# Side-chain preferences at an antibody interface with B0R6T4

## The target and its site

The target is the protein with UniProt accession B0R6T4. Its site combines loop residues with short stretches of helix and presents both acidic and basic side chains to the binder, an antibody Fv.

Target sequence: MARFGVDEAGKGPVLGSMFAAAVAGDPAAVPDGVADSKRLSADRRAELDDRVRASMRVGVAEVPVDRIDDPETDMNTLTVAAQADALGRVVADGMAGYVDAGDVNEQRFGRRVANRVAADVAVTAEHGADDEYDLVAAASIVAKVARDAHVDALAAAFDADIGSGYPSDSTTREFLAAYVREHGELPECARASWQTSRDALGAAEQSALDEF

Starting design: VH: EVQLVESGGGLVKPGGSLRLSCAASGQSFSHAMMSWVRQAPGKGLEWVGRIKSRHNSETTDYAAPVQGRFTISRDDSKNTLYLQMNSLKTEDTAVYYCTKEFREESGYYFDYWGQGTLVTVSS VL: DVQMTQSPSSLSASVGDRVTITCRASQGISSALAWYQQRPGKAPNLLIYDASSLENGVPSRFSGSGSGTDFTLTISTLQPEDFATYYCQQANSFPLTFGQGTKVEIK

Structure prediction before any mutation:
Amino acid sequence: MARFGVDEAGKGPVLGSMFAAAVAGDPAAVPDGVADSKRLSADRRAELDDRVRASMRVGVAEVPVDRIDDPETDMNTLTVAAQADALGRVVADGMAGYVDAGDVNEQRFGRRVANRVAADVAVTAEHGADDEYDLVAAASIVAKVARDAHVDALAAAFDADIGSGYPSDSTTREFLAAYVREHGELPECARASWQTSRDALGAAEQSALDEF
Amino acid sequence: EVQLVESGGGLVKPGGSLRLSCAASGQSFSHAMMSWVRQAPGKGLEWVGRIKSRHNSETTDYAAPVQGRFTISRDDSKNTLYLQMNSLKTEDTAVYYCTKEFREESGYYFDYWGQGTLVTVSS
Amino acid sequence: DVQMTQSPSSLSASVGDRVTITCRASQGISSALAWYQQRPGKAPNLLIYDASSLENGVPSRFSGSGSGTDFTLTISTLQPEDFATYYCQQANSFPLTFGQGTKVEIK
């Protein structure tokens, strides 16, 4: 019986888009090895992504920086919308499945996702669903591979090592600091509403003041 | 299993300072918008202030009676919310609750509450 | 600021009674209204959000209605665990504000 799994990647980074992915099909057709997704190399994830796409229906939704920076929304609401968009690309009426809960209240999250999908679907949201359900683990891989490809494209566009795009990554913070110092503004790929971006702008302003 | 637990309440003289903590457990609250709500003894509920997540500008808003005296902050690595209360007044005497805020349509609501911690401001 | 006025401030009722509590906003808030229950010595619990949406785990005997400025919480068949204080909250704009509360006591 066809089911679905949904997850997202890139909720926390200061650089680039967030992605949601939905995977639908027979759970028995999920490639071996998806359950270890958190410990996989980028090359292994890409290999599994190819296999998932070969055997399953896949939907991907991107949330770009300008939507993330909109003051009239928040990341939890955007995660609901992205998961629903990805899911809507692969489901039909009467299907049921699991989503990785992107907010503290699992039941509210699941209801919000289901309400935004045009098809009549039964959504069960759980924290850590990618650890429990192979379809969610497969969706996690697809979302991470989409995010990895996006980060690679950004690095190429800026002709720079931008790291992972996460605030905890020193390469990412160094890229931001250097870019702001050179150009006086954030790169377009930076989430301006993140504290990491505000810190980079503030540090550059202080350094300019100290030169006088 | 999801819990919010406040601590740091106690007796303090007017003009004093106190720092409340709210420890979250069972789930990460790093993407959550959080609020403080207080209840004076025998009285109703009063919103005190809120902080957005670090990944949502981490800006703060305060109720007028506490503006300039109270500061909300968070430490997501400890899954903990803080309320720094300075220049305390007797009218700040209340049970202080930390709450998780959620948005539905254009409205803001509180779905998780701690059990509260009592602050008494008295000479 | 939006002022919220609840009515009545208290009431006495028996198990099985139908109970109605009203809440009025000083200006229009569309449907951005919540109801909370607070049992003695406990923290508030969310019952209703967005005027009429029932929070998961809340018994179906609770219902909310209204829009604009006038809102109602109804308990269709009062149970022993429903003796508590009830608060409305406008959710439309900051500062978020609460009604003064309605205490429901056993007769």
């Amino acid at each position: 019986m066809a089911r679905f799994g949904v997850d997202e990647a890139g909720k926390g980074p200061v650089l680039g888009s967030m992605f949601a992915a939905a995977v639908a099909g027979d759970p028995a057709a999920v490639p071996d090895g998806v359950a270890d997704s958190k410990r996989l190399s980028a090359d292994r994830r890409a290999e599994l992504d190819d296999r998932v796409r070969a055997s399953m229906r896949v939907g991907v939704a991107e949330v770009p920086v300008d939507r993330i920076d909109d003051p009239e929304t928040d990341m939890n609401t955007l995660t609901v919308a992205a998961q629903a968009d990805a899911l809507g690309r692969v489901v039909a009426d009467g299907m049921a499945g699991y989503v990785d809960a992107g907010d503290v209240n699992e039941q509210r999250f699941g209801r919000r996702v289901a309400n935004r999908v045009a098809a009549d679907v039964a959504v069960t949201a759980e924290h850590g669903a990618d650890d429990e359900y192979d379809l969610v683990a497969a969706a996690s891989i697809v979302a991470k591979v989409a995010r990895d490809a996006h980060v690679d494209a950004l690095a190429a566009a800026f002709d720079a090592d931008i790291g992972s795009g996460y605030p905890s990554d020193s390469t990412t913070r160094e890229f931001l600091a250097a870019y702001v110092r050179e150009h006086g503004e954030l790169p377009e790929c930076a989430r301006a509403s993140w504290q990491t971006s505000r810190d980079a702008l503030g540090a550059a302003e202080q350094s300019a003041l100290d030169e006088f | 299993e999801v819990q919010l637990v406040e601590s740091g309440g106690g007796l303090v003289k007017p003009g004093g300072s106190l720092r409340l903590s709210c420890a979250a457990s069972g789930q990460s609250f790093s993407h959550a918008m959080m609020s403080w709500v207080r209840q004076a003894p025998g009285k109703g509920l009063e919103w005190v202030g809120r902080i957005k997540s670090r990944h949502n500008s981490e800006t703060t808003d305060y109720a007028a009676p506490v503006q300039g005296r109270f500061t909300i902050s968070r430490d997501d690595s400890k899954n903990t919310l803080y309320l720094q209360m300075n220049s305390l007044k007797t009218e700040d005497t209340a049970v202080y609750y930390c709450t998780k805020e959620f948005r539905e349509e254009s409205g803001y609501y509180f779905d998780y509450w701690g059990q509260g911690t009592l602050v008494t401001v008295s000479s | 600021d939006v002022q919220m006025t609840q009515s009545p401030s208290s009431l006495s009722a028996s198990v099985g009674d139908r109970v109605t509590i009203t809440c009025r906003a000083s200006q229009g808030i569309s449907s951005a209204l919540a109801w909370y229950q607070q049992r003695p010595g406990k923290a508030p619990n969310l019952l209703i959000y967005d005027a009429s949406s029932l929070e998961n785990g809340v018994p179906s005997r609770f219902s909310g209605s209204g829009s604009g400025t006038d809102f109602t919480l109804t308990i269709s068949t009062l149970q022993p665990e429903d003796f508590a204080t009830y608060y409305c909250q406008q959710a439309n704009s900051f500062p978020l504000t609460f009604g003064q509360g309605t205490k429901v006591e056993i007769k």

Binder residues carry the prefix H: or L: for the heavy or light chain, and target residues carry none. Numbering is sequential along each chain and follows no antibody scheme.

In the starting design, CDR-H1 and CDR-H2 meet Gly12, Asp74 and Asn76. CDR-H3 reaches the loop from Asp103 to Asn105 and the adjoining helix, where it shares Arg108 and Arg111 with the light chain.

Nothing here is measured at the bench: structures and outcomes alike are computational predictions. Each variant is built on, and compared with, the best design so far, called the current lead.

## CDR-H2 and the surface around Asp74

The first variant pairs H:N56S with H:F102Y and is flagged for a large predicted loss of affinity. In the lead, H:Asn56 rests against Asp74 and H:Phe102 against Arg108. The variant cannot be placed reliably on the target, so its contacts are unknown and neither swap can be blamed alone.

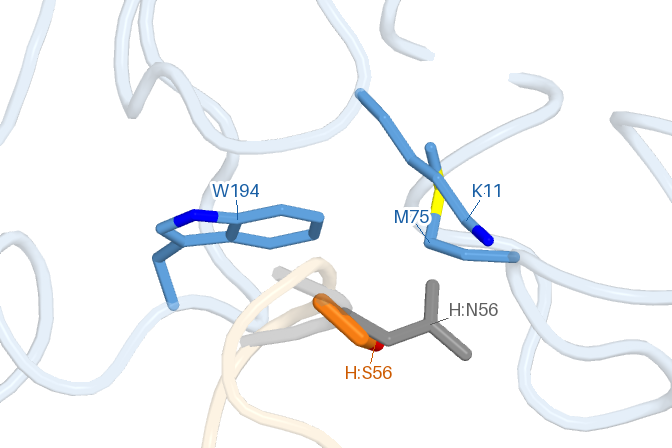
H:N56S near Lys11, Met75 and Trp194, with the old binder overlaid on the new pose; the old side chain is gray, the new one orange and target residues blue. The close-ups each come from a single predicted structure, whose polar contacts are dashed; the text follows the consensus of the predictions, so the two can differ.

Introduced alone into the current lead, H:N56I severely impairs predicted binding. Again no dependable bound arrangement emerges. Isoleucine replaces a polar amide with a branched hydrocarbon, which plausibly sits poorly beside the carboxylate of Asp74. The starting design remains the lead.

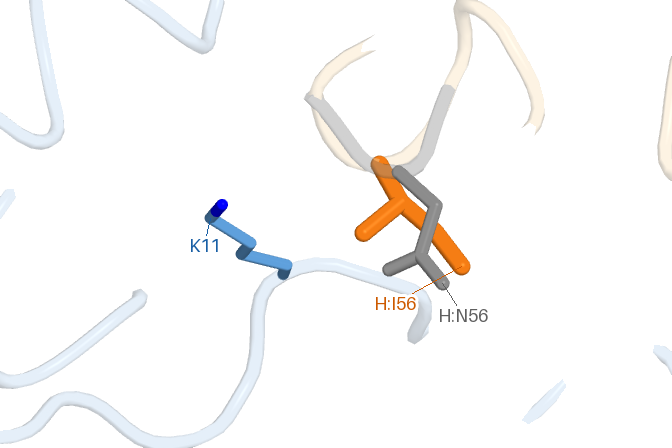
H:N56I near Lys11, with the old binder overlaid on the new pose.

Should the binder carry H:H55Y and H:N56D, its affinity is expected to rise. Where H:His55 touches Gly12, the larger H:Tyr55 lies across Lys11, Gly12 and Met75. H:Asp56 stays against Asp74, also contacts Met75 and hydrogen-bonds to its backbone. Elsewhere, H:Ser28 gains a hydrogen bond to His127 and H:Ser57 one to the Ser193 backbone, while H:Tyr112 leaves Val104.

Aspartate preserves the shape of asparagine, and the added contacts apparently outweigh the repulsion from Asp74, although the two swaps cannot be separated. Both are carried forward.

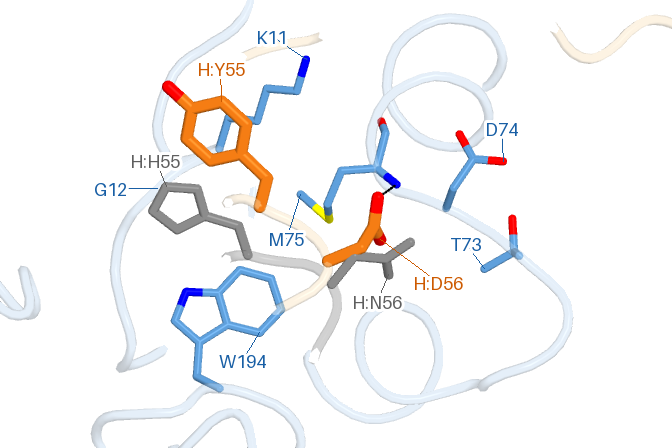
H:H55Y and H:N56D with Lys11, Gly12, Asp74 and Met75.

## CDR-H1, CDR-H3 and the Val104 loop

As for H:Q27L, predicted binding is essentially unaffected. H:Gln27 lies against His127, whereas H:Leu27 contacts Val104, a natural partner for an aliphatic side chain. However, H:Val2 loses its own contact with Val104, and the hydrogen bonds from H:Ser28 to His127 and H:His31 to Lys11 disappear. Gains and losses seem to cancel, and the swap is not kept.

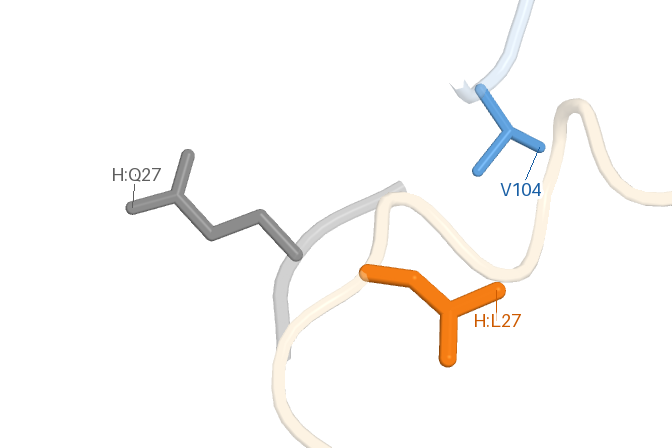
H:Q27L beside Val104, with the old binder overlaid on the new pose.

The computed outcome of H:K100W for engagement of the target is no appreciable change. H:Lys100 forms a salt bridge with Asp103 and touches Val104; tryptophan keeps only the latter contact. New contacts elsewhere, including those of H:Ser57 with Trp194 and Gln195, may compensate. The lead stands, but the salt bridge appears dispensable.

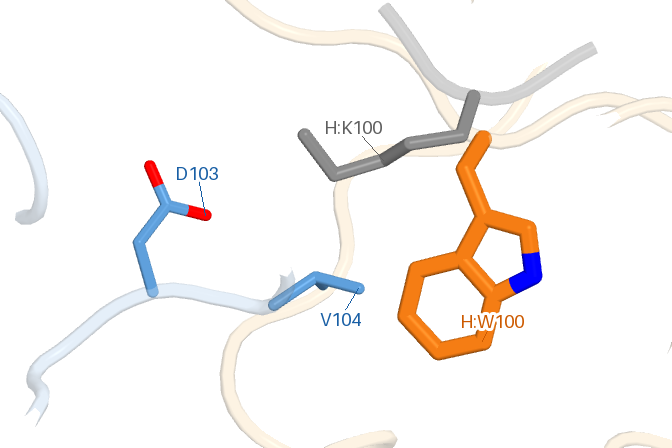
H:K100W with Asp103 and Val104.

According to the structural model, H:K100N greatly increases binding, and this variant becomes the lead. Asparagine likewise gives up the salt bridge and stays against Val104. H:Tyr112 returns to Val104, while H:Ser28 loses its hydrogen bond to His127.

Removing a positive charge near Arg108 may help, but it cannot be the whole explanation, since tryptophan removes that charge too. A compact, neutral side chain may simply fit better against this loop, though the contacts hardly account for so large a gain.

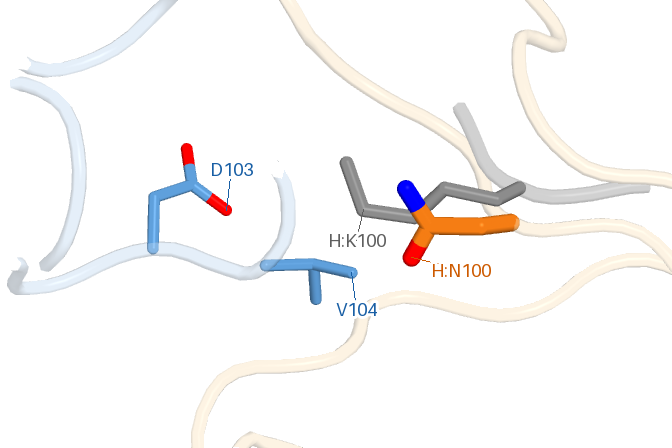
H:K100N with Asp103 and Val104.

The H:H31A variant is flagged as probably neutral for predicted affinity and is not retained. H:His31 hydrogen-bonds to Lys11 and leans on Gly102 and Asp103. Alanine loses these contacts but preserves the hydrogen bond to Asn76, which comes from the binder's backbone. The imidazole ring therefore seems to offer little net benefit.

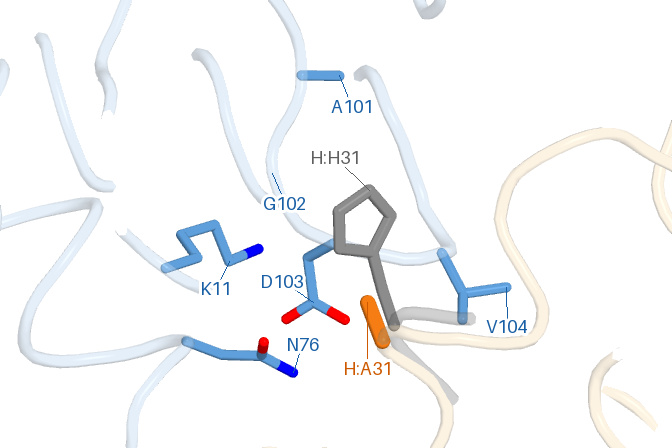
H:H31A with Lys11, Asn76, Gly102 and Asp103.

Swapped into the current lead, H:H31T boosts predicted binding and is carried forward. Threonine keeps the backbone bond to Asn76 and, unlike alanine, still reaches Gly102. The histidine's contacts with Lys11 and Asp103 are lost, as is that of H:Ser28 with Val104. A small branched side chain may sit comfortably against the exposed backbone of a glycine, but no new contact explains the improvement.

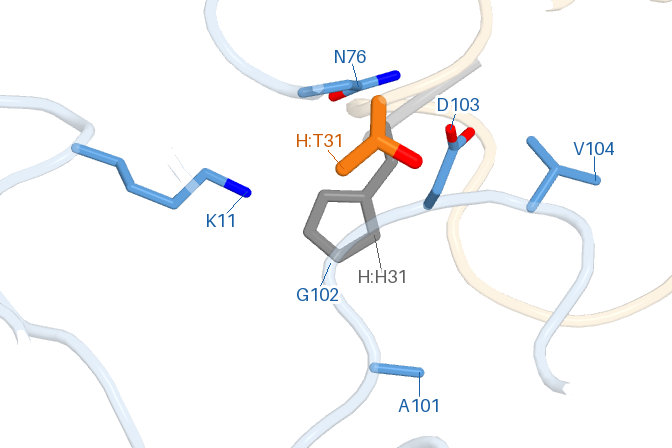
H:H31T with Lys11, Asn76, Gly102 and Asp103.

## The contacts with Asp74, Val104 and Arg108

Should the binder carry H:M33V and H:F102E, its affinity is predicted to fall sharply. H:Met33 rests on Asp74, whereas the shorter valine makes no lasting contact. H:Glu102 still lies against Arg108, as phenylalanine does, but brings a negative charge close to Asp103. H:Asn100 also loses Val104, and H:Tyr112 its hydrogen bond to Asn105.

Glutamate might look like a good partner for arginine, yet no salt bridge appears. Lost reach, charge repulsion or both could be responsible, and neither swap is kept.

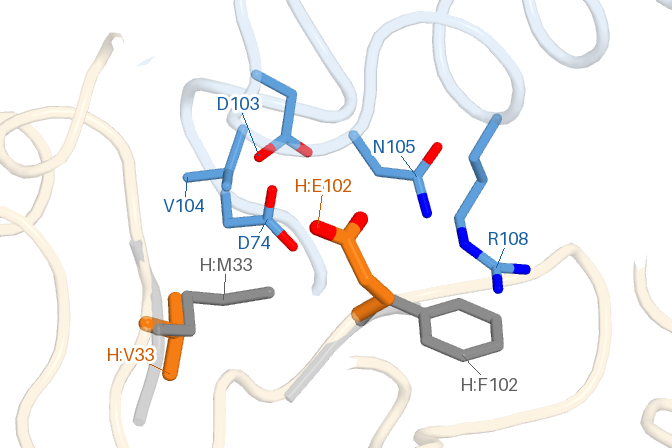
H:M33V and H:F102E with Asp74, Asp103 and Arg108.

In the case of H:M33Y with H:N100S, modelled binding suffers, and the lead is unchanged. Tyrosine only grazes Asp74, and serine fails to maintain the asparagine's contact with Val104. H:Thr31 also slips off Gly102. A new salt bridge from H:Glu104 to Arg112 apparently does not make up for the looser fit, whose cost cannot be assigned to either swap.

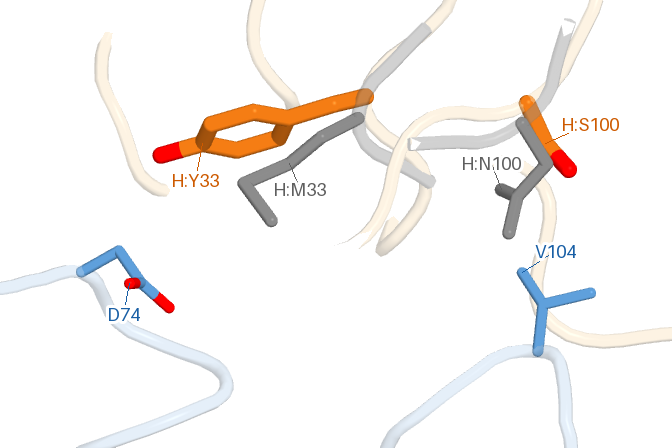
H:M33Y and H:N100S with Asp74 and Val104.

The predicted outcome of H:M33W with H:F102W is improved engagement of the target, and both swaps enter the lead. Each tryptophan keeps its predecessor's partner, Asp74 for H:Trp33 and Arg108 for H:Trp102. H:Asn100 exchanges its Val104 contact for a hydrogen bond to Arg108, H:Glu104 settles against Arg112, and H:Thr31 leaves Gly102.

An indole offers a broad, electron-rich face that generally suits arginine, and at H:33 it may supply reach that valine lacks. The contribution of each ring remains unresolved.

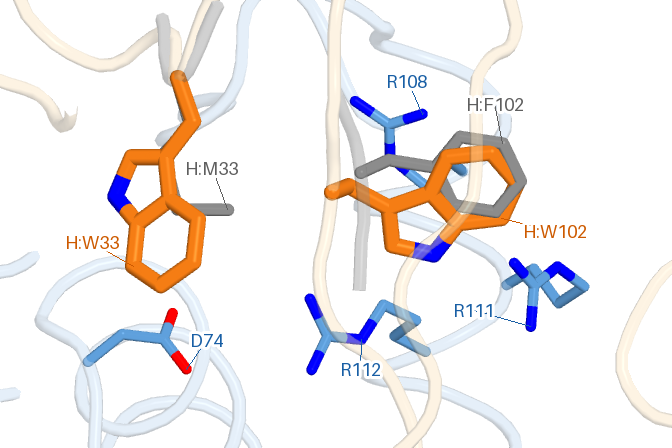
H:M33W and H:F102W with Asp74, Arg108, Arg111 and Arg112.

According to the model, H:T31Q leaves binding about where it is, so threonine stays. Glutamine retains the backbone bond to Asn76, touches Gly102 and hydrogen-bonds to the Asp103 backbone. Meanwhile, the hydrogen bonds from H:Asn100 to Arg108 and L:Asn56 to Gln107 are lost, which may offset the local gain.

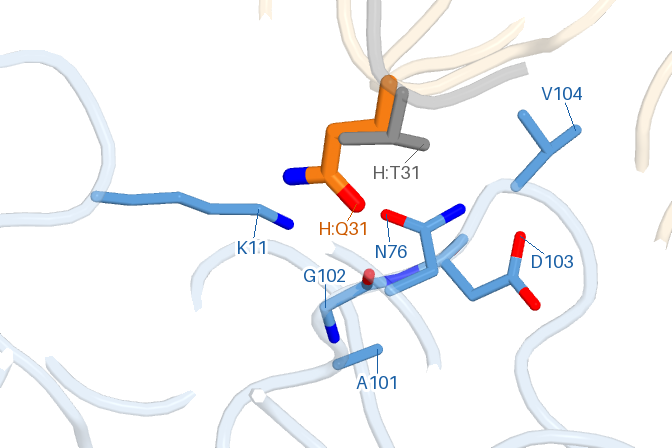
H:T31Q with Asn76, Gly102 and Asp103.

## The arginine-rich helix

The pair H:W102Y and L:Y49W is flagged as making little difference to predicted affinity and is not adopted. Tyrosine takes over the contact with Arg108, while L:Trp49 lies against Arg111 without the hydrogen bond that L:Tyr49 provides. H:Glu104 gains a salt bridge to Arg112, and H:Asn100 loses its bond to Arg108.

Both positions appear to tolerate another aromatic ring, unless opposing effects cancel. This hints that H:N56S is the damaging swap in the first variant, although the surrounding sequence differs.

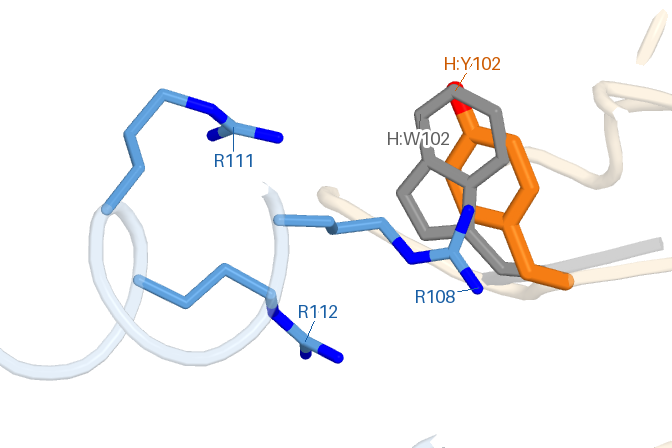
H:W102Y with Arg108, Arg111 and Arg112.

Placed together in the current lead, H:E104W and H:E105Y severely impair predicted binding and are discarded. H:Trp104 still touches Arg112 but cannot reproduce the glutamate's salt bridge with Arg111. H:Glu105 has no stable partner, and its tyrosine replacement merely brushes Asn115. L:Tyr49 also loses its close packing with Arg111, and H:Asn100 its bond to Arg108. Removing two negative charges near a basic helix plausibly weakens electrostatic attraction, though the added bulk may also matter.

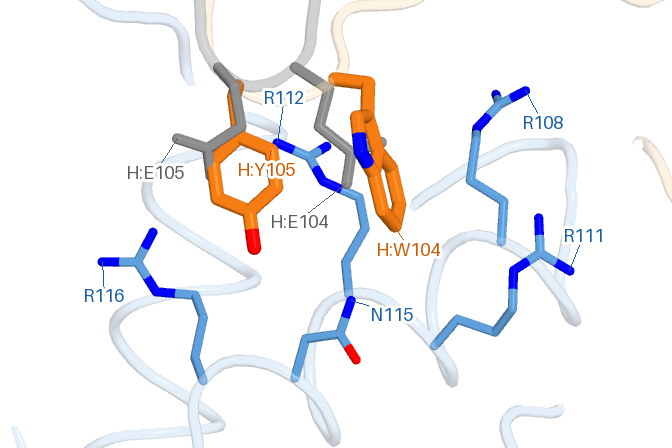
H:E104W and H:E105Y with Arg108, Arg111, Arg112 and Asn115.

## The interface as a whole

The best design overall is the variant that adds H:M33W and H:F102W to H:H31T, H:H55Y, H:N56D and H:K100N, with the light chain unchanged. It is predicted to bind far better than the starting design, and its interface is modelled with confidence.

Final design: VH: EVQLVESGGGLVKPGGSLRLSCAASGQSFSTAWMSWVRQAPGKGLEWVGRIKSRYDSETTDYAAPVQGRFTISRDDSKNTLYLQMNSLKTEDTAVYYCTNEWREESGYYFDYWGQGTLVTVSS VL: DVQMTQSPSSLSASVGDRVTITCRASQGISSALAWYQQRPGKAPNLLIYDASSLENGVPSRFSGSGSGTDFTLTISTLQPEDFATYYCQQANSFPLTFGQGTKVEIK

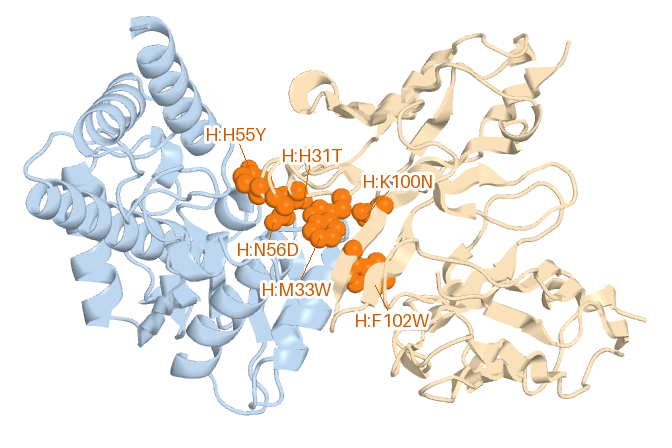
The final complex, with the target in pale blue, the binder in pale orange and side chains that differ from the start as orange spheres.

Around Asp74 and Met75, the predictions favor large aromatic side chains alongside a short polar one. H:Trp33 rests on Asp74, H:Tyr55 covers Lys11, Gly12, Met75 and Trp194, and H:Asp56 bonds to the Met75 backbone. Each of these preferences comes from paired swaps. The gains isolated by single swaps are a compact, neutral asparagine at H:100 and threonine at H:31, where glutamine does about as well.

Along the helix, the predictions favor an aromatic ring at H:102 against Arg108 and another at L:49 against Arg111, with H:Asp111 and H:Glu104 supplying the respective salt bridges.

The clearest thing to avoid is isoleucine at H:56. With less certainty about the individual swaps, the predictions also disfavor serine at H:56 or H:100, valine or tyrosine at H:33, an acid at H:102 near Asp103, and aromatic replacements for the glutamates at H:104 and H:105.